The target was a transcriptional regulator of the Lrp/AsnC family from Pseudomonadota. Its site combined a helical stretch, a neighbouring strand and nearby loops, and was met by a 71-residue minibinder through two helices and its own loops.

Target sequence: MKPVPLSPADIQILTHLQSDPRMSMAALAEATHSSQSPCWRRVKRLEESGVISGYSLELDRKALGLGIDAFVYVKISSHREQDAVEFENAVKTVDQVLSCFILSGIEDYLLRVVATDLDSFAMFSRKRLATLPHVREVRSAFVMHTIKDSHQLPLPD

Starting binder: GRKKYNAEQLAAQYEAFYVYLRAQSRKIQGNDRAIFSMDQMVDLMDEFLDQYEEADRTGRLAEYVEEIARQ

The two are predicted to dock like this:
């Protein structure tokens, strides 16, 4: 699929909204040197095109008591499409799994997992990870320190 | 159950745990990557928590952390 073409005005809107998605339409219009009606229509078009795919709340996991952050590598015992789909569907239901990616290379999947503390992560590993369908091998690596974890995308010049 | 720690105490525990994991990785795997199988990781976590809480109960946390750092 080809990228959606973006005008300089589109880029200005996206720059401001990525930085402050709660901006009022009045503030956004002012910051982008536009009046509110054309500004609103441009934002609407960016939403309808799918460039703006949604809005989300940024939460601090440590403030919520989720002190453990780990990456989990998974190999499945069968690469039959049906077996892979069973694993994938099961993973989608696990709230502590924030993401699940199919990897090239030696591992089949990479998961990002959060937990409140070390003991709860150990229990989660025994009760949930070990019981996912078709799991052959699980390897874990804790995030010891986060240097950068940005969800903002670079915008074209 | 495990002892409940406040946020500052948990941060200290996690740092000690990461030192412990690297020491175990050197001992068991010959590297510092600290990537373990599920069974290994769970066993290491349980062992660490037992040792850490015992050191805490006996007032020897600083000594324990220094000891694992030397491994």
């Amino acid at each position: 699929m080809k990228p959606v073409p973006l005008s300089p005005a589109d880029i200005q809107i996206l720059t401001h909204l990525q930085s402050d998605p709660r901006m009022s339409m009045a503030a956004l219009a002012e910051a982008t040197h536009s009046s509110q009606s054309p500004c609103w229509r441009r934002v609407k078009r960016l939403e309808e095109s799918g460039v703006i795919s949604g809005y989300s709340l940024e939460l601090d996991r440590k403030a919520l008591g989720l002190g453990i952050d780990a990456f989990v590598y998974v190999k499945i015992s069968s690469h039959r499409e049906q077996d892979a789909v069973e694993f994938e569907n099961a993973v989608k239901t696990v709230d502590q799994v924030l993401s699940c990616f199919i990897l090239s290379g030696i591992e089949d999947y990479l998961l990002r997992v959060v937990a409140t503390d070390l003991d709860s992560f150990a229990m989660f590993s025994r009760k949930r990870l070990a019981t996912l369908p078709h799991v052959r091998e699980v390897r874990s690596a804790f995030v010891m320190h986060t240097i950068k974890d940005s969800h903002q995308l670079p915008l074209p010049d | 159950g495990r002892k409940k720690y406040n946020a500052e105490q948990l941060a200290a525990q996690y740092e000690a745990f990461y030192v412990y994991l690297r020491a175990q990785s050197r001992k068991i795997q010959g590297n510092d990557r600290a990537i373990f199988s599920m069974d290994q990781m769970v066993d290491l976590m349980d062992e660490f928590l037992d040792q850490y809480e015992e050191a805490d109960r006996t007032g020897r946390l600083a000594e324990y952390v220094e000891e694992i750092a030397r491994q």

All structures and effects were computed, by comparing modelled complexes, rather than measured. At the start, both binder helices lay against the target's Leu118 and Phe142, while the backbones of binder Phe36 and Met38 were hydrogen-bonded to the target strand at Ser140 and Val138. Each mutant was built on the running best, initially the starting binder, and ranked against it.

The first swap, Asp46→Pro, replaced a second-helix residue that formed a salt bridge with target Arg126 but lay near the like-charged Asp119. Predicted binding was essentially unchanged, and the swap was not kept. Proline made no steady contact, so relief of the repulsion may have offset the lost salt bridge.

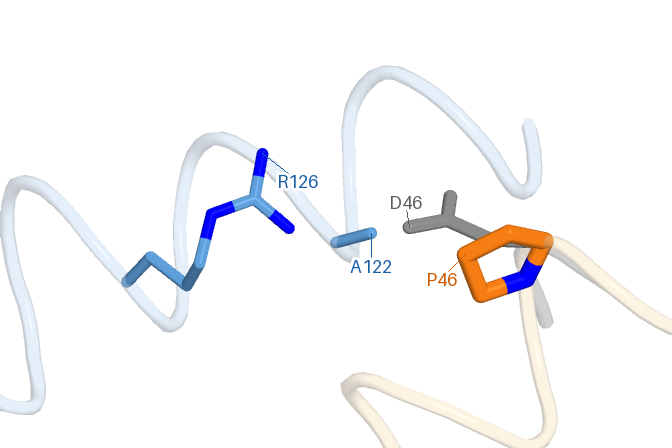
Asp46→Pro is shown with the old side chain in gray, the new one in orange, and target Ala122 and Arg126 in blue. Throughout, dashed lines are the polar contacts of just the one model drawn; a bond that most other predictions lack is treated as absent in the text.

Ala11→Arg + Tyr14→Arg + Met38→Gln altered both helices. Ala11 had no steady partner; Tyr14 touched target Gly67, Ile68 and Leu118 and bonded to the Thr116 backbone; Met38 lay against Ser125, Ala130 and Val138. The combination was predicted to be advantageous and became the running best. Arg11 stayed free of the target, Arg14 bonded to the Gly67 backbone despite the nearby positive charge of Lys62, and Gln38 bonded to the Ser125 backbone. Binder Leu10 also reached target Asp117. This mutant alone could not show which swap mattered.

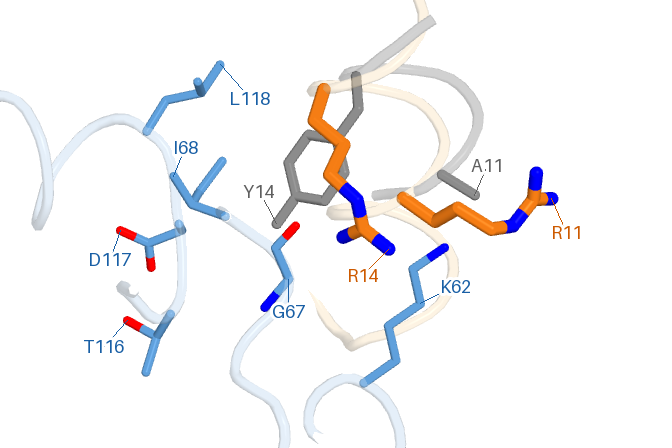
Tyr14→Arg and Ala11→Arg are shown with target Lys62, Gly67, Ile68 and Leu118.

Arg22→Tyr changed a first-helix residue that rested on target Met144. Predicted binding was reduced. Tyrosine found no steady contact, which suggested that a rigid ring could not follow the path of arginine's flexible chain.

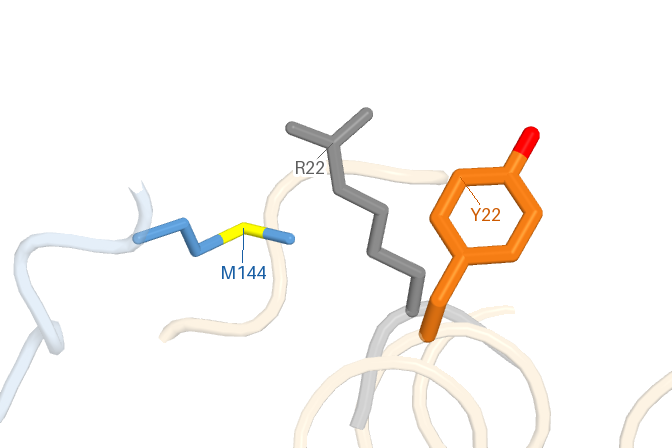
Arg22→Tyr is shown beside target Met144.

Arg22→Met placed a different side chain at the same contact with Met144. It was predicted to be tolerated, with no clear gain, and arginine stayed. Methionine preserved the packing, so length and flexibility appeared to matter more here than charge.

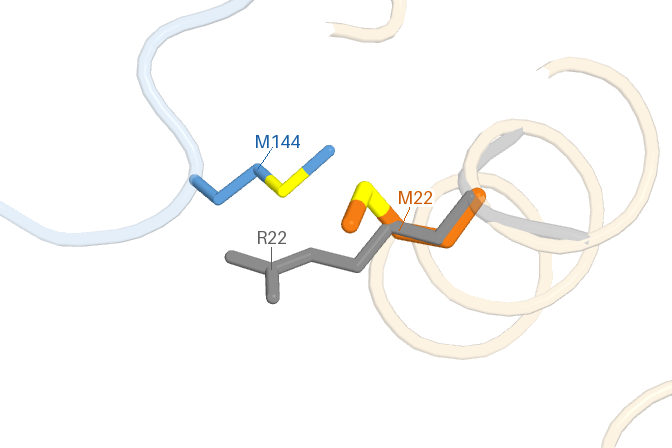
Arg22→Met is shown beside target Met144.

In Ser37→Gln + Met41→Asn + Leu49→Tyr, the loop serine had only grazed target Val138 and Arg139, whereas on the second helix Met41 had covered Ser140 and Phe142, and Leu49 had met Leu118 and Asp119. The swaps were predicted to destabilize the complex severely. The binder could no longer be placed reliably, leaving its contacts unknown. A short polar group facing Phe142 or a bulky ring beside Leu118 could have disturbed hydrophobic packing, but no swap was isolated.

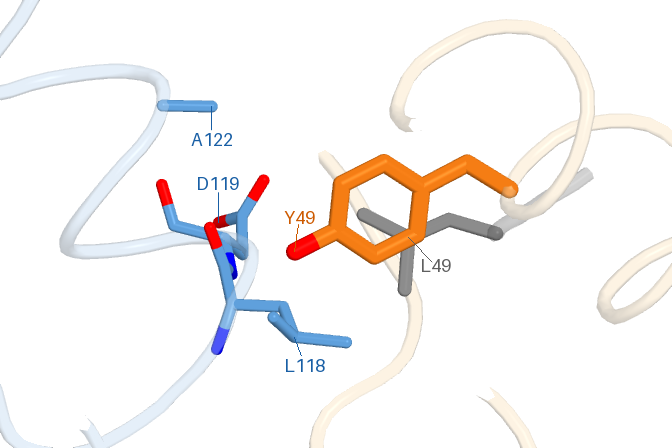
Leu49→Tyr is shown with target Leu118, Asp119 and Ala122.

Phe17→Leu removed a first-helix ring that spanned target Leu118 and Phe142. It was predicted to be damaging. Leucine still reached both residues, but probably filled the space less completely and could not offer Phe142 an aromatic partner.

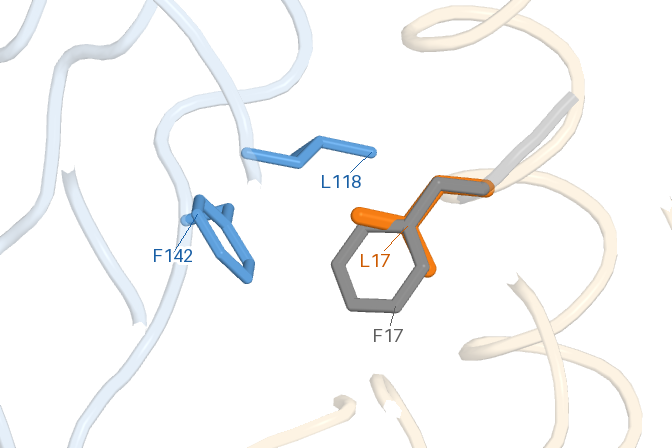
Phe17→Leu is shown with target Leu118 and Phe142.

Gln38→Met restored the original residue at the start of the second helix, where glutamine had touched target Val138 and bonded to the Ser125 backbone. Predicted binding was improved, and this mutant became the running best. Methionine again lay against Ser125, Ala130 and Val138 and kept the backbone bond to Val138, so this patch seemed to prefer nonpolar packing to an extra hydrogen bond. The earlier gain could now be traced to Arg11, Arg14 or both.

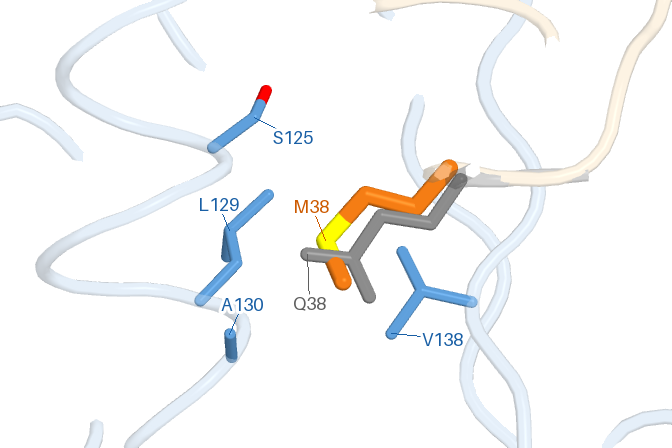
Gln38→Met is shown with target Ser125, Leu129, Ala130 and Val138.

Arg14→Asn shortened the first-helix residue that leaned on target Gly67 and bonded to its backbone, close to Lys62. The swap was predicted to destabilize the complex. Asparagine kept the hydrogen bond and avoided the like charge, but lost the packing. Binder Arg2 also lost its salt bridge to target Asp119, and binder Gln13 its contact with Leu118. The hydrogen bond alone was apparently insufficient.

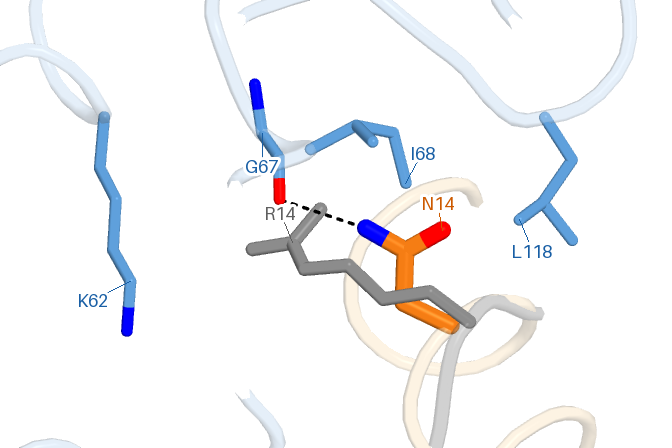
Arg14→Asn is shown with target Lys62, Gly67, Ile68 and Leu118.

Gln13→Tyr + Arg14→Ile + Tyr18→Val replaced first-helix residues that touched, respectively, target Leu118, Gly67, and the pair Phe142 and Met144. Predicted binding was greatly reduced, and no dependable arrangement of the two chains emerged. Isoleucine and valine branch close to the backbone and have limited reach, which might have weakened both the helix and its packing, although the three effects could not be separated.

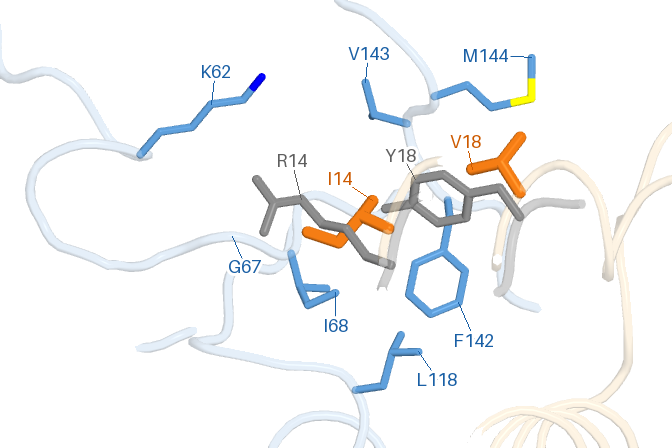
Arg14→Ile and Tyr18→Val are shown with target Gly67, Ile68, Phe142 and Met144.

Phe17→Leu was made again, now alongside Met38, removing the ring that lay on target Leu118 and Phe142. Here it was predicted to be strongly damaging. Leucine retained both partners, but binder Met45 lost target Ala122 and binder Leu49 lost Asp119. The ring may therefore have helped to seat the second helix as well.

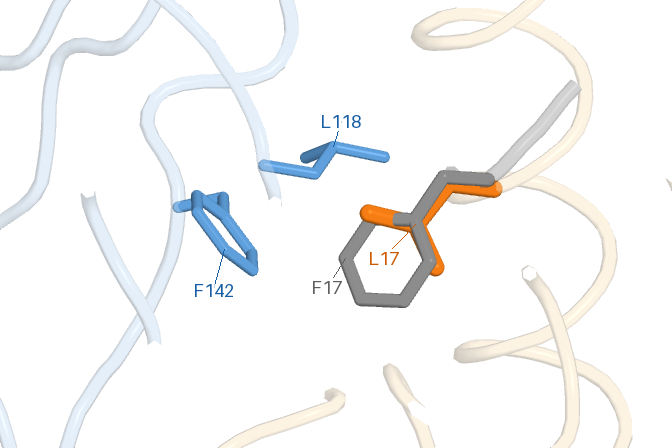
Phe17→Leu is shown against target Leu118 and Phe142.

Ser37→Pro changed the loop residue just before the second helix, which only brushed target Val138 and Arg139. It was predicted to stabilize the complex and was carried forward. Proline settled against Arg139. Its ring restricts the backbone and may have steadied the flanking Phe36 and Met38 for hydrogen bonding to the target strand.

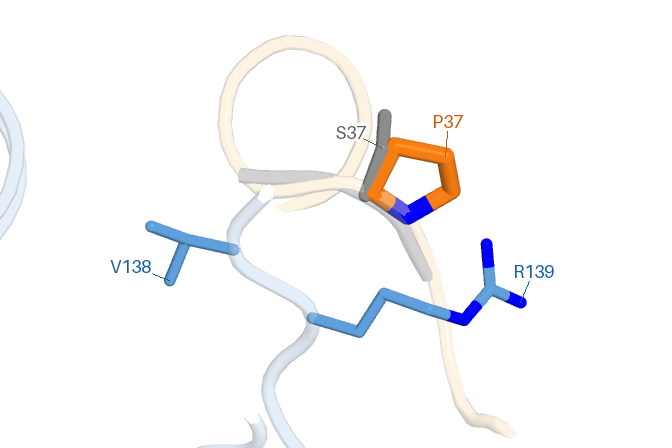
Ser37→Pro is shown with target Val138 and Arg139.

Tyr18→Gly removed a first-helix side chain that covered target Phe142 and Met144. Predicted binding was sharply reduced. Glycine scarcely reached Met144, and binder Ile35 lost a contact with target Tyr73. Exposing the hydrophobic patch was the likely cost, perhaps compounded by glycine's tendency to loosen helices.

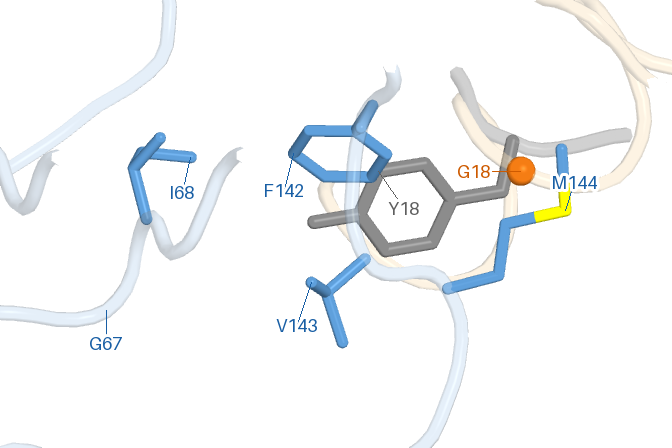
Tyr18→Gly is shown with target Phe142, Val143 and Met144.

Met45→Ile altered a second-helix residue set among target Leu118, Phe121, Ala122 and Phe142. The swap was predicted to be advantageous and entered the running best. Isoleucine kept the first three partners but not Phe142, and binder Pro37 eased away from Arg139. The contacts did not explain the gain; possibly the stiffer side chain gave up less freedom on burial.

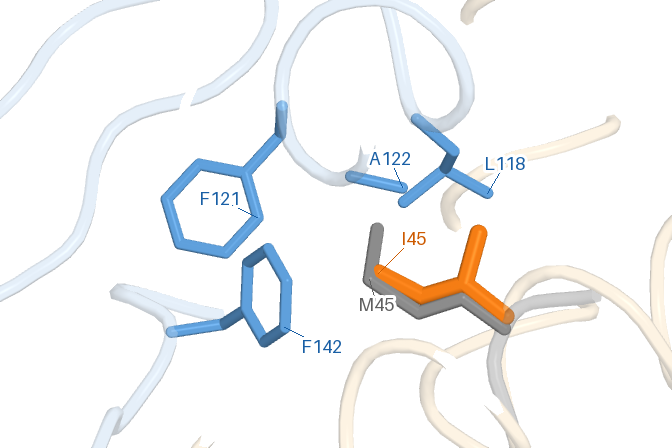
Met45→Ile is shown with target Leu118, Phe121, Ala122 and Phe142.

Arg2→Lys + Leu10→Asn + Pro37→Asp involved a salt bridge from Arg2 to target Asp119, the packing of Leu10 against Asp117, and the light contact of Pro37 with Val138 and Arg139. Together they reduced predicted binding. Lysine touched Asp119 without the salt bridge, asparagine had no steady partner, and aspartate formed no salt bridge to Arg139. Either lost contact, or a more mobile loop, could have been responsible.

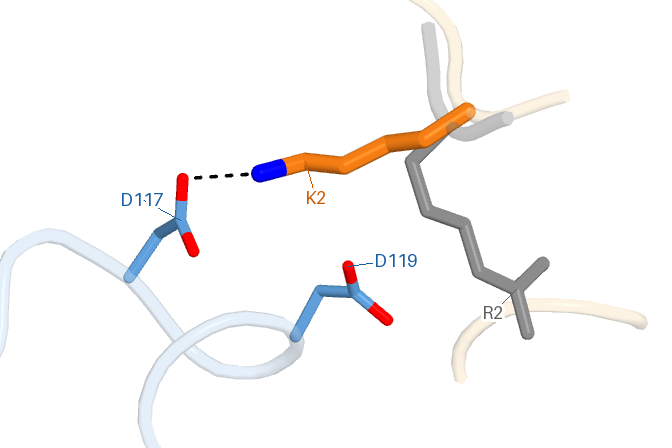
Arg2→Lys is shown with target Asp117 and Asp119.

Ala34→Tyr enlarged a loop residue that lay just within reach of target Ser140 and Met144. It was predicted to destabilize the complex markedly. Tyrosine packed against Met144 and binder Ile45 gained Phe142, but binder Leu21, Arg22 and Ile35 lost Phe142, Met144 and Ser140, respectively. The ring seemed to have won its contact by displacing its neighbours.

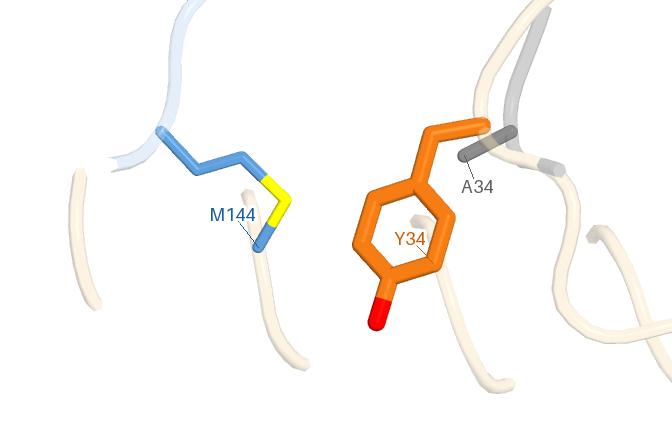
Ala34→Tyr is shown beside target Met144.

Gln13→Phe replaced a first-helix residue that by then only skimmed target Leu118. This was predicted to be highly damaging. Phenylalanine lay against Leu118 and binder Tyr18 gained a hydrogen bond to the Val143 backbone, while binder Ile35 lost Ser140. These changes did not account for so large an effect, though crowding around Leu118 was one possibility.

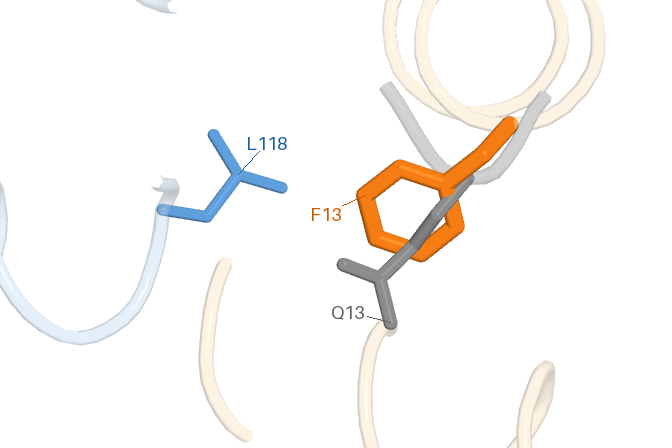
Gln13→Phe is shown beside target Leu118.

Thr58→Ser trimmed a second-helix residue that had no steady contact with the target. Predicted binding was about the same, and threonine was retained. Serine was equally uninvolved, as suited a position away from the interface. Binder Ile35 again lost target Ser140, suggesting that this contact mattered little by itself.

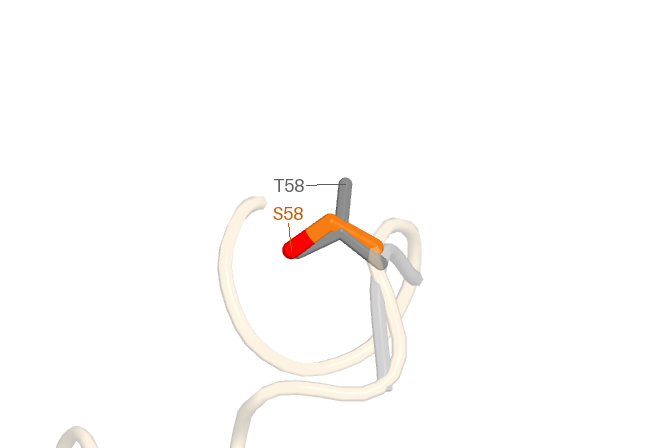
Thr58→Ser is shown with no target residue close enough to be drawn.

The best design overall was therefore Ala11→Arg + Tyr14→Arg + Ser37→Pro + Met45→Ile. Its predicted binding was greatly improved over the start, and its interface was modelled with confidence.

Final binder: GRKKYNAEQLRAQREAFYVYLRAQSRKIQGNDRAIFPMDQMVDLIDEFLDQYEEADRTGRLAEYVEEIARQ

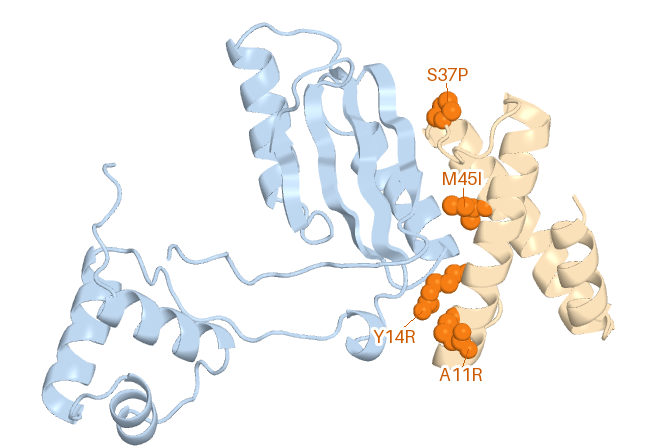
The whole final complex is shown with the target in pale blue, the binder in pale orange, and side chains that differ from the start as orange spheres.

Overall, the predictions favored a binder that covered the target's hydrophobic surface at Leu118, Phe142 and Met144. This called for aromatic rings at binder positions 17 and 18, a long flexible chain at 22 and isoleucine over methionine at 45. Binder Leu21, Met41, Phe48 and Leu49 completed the surface, although none was varied alone. Along the target strand, the preferred arrangement kept the backbone hydrogen bonds from binder positions 36 and 38, with proline at 37 and methionine rather than glutamine at 38. At the rim, the predictions favored arginines at 11 and 14, introduced only as a pair, with the latter reaching target Gly67, and less certainly Arg2 and Leu10 facing target Asp119 and Asp117. They disfavored shrinking binder positions 17 and 18, shortening 14 to asparagine, and placing aromatic rings at 13, 22 or 34, even where the ring made a new contact.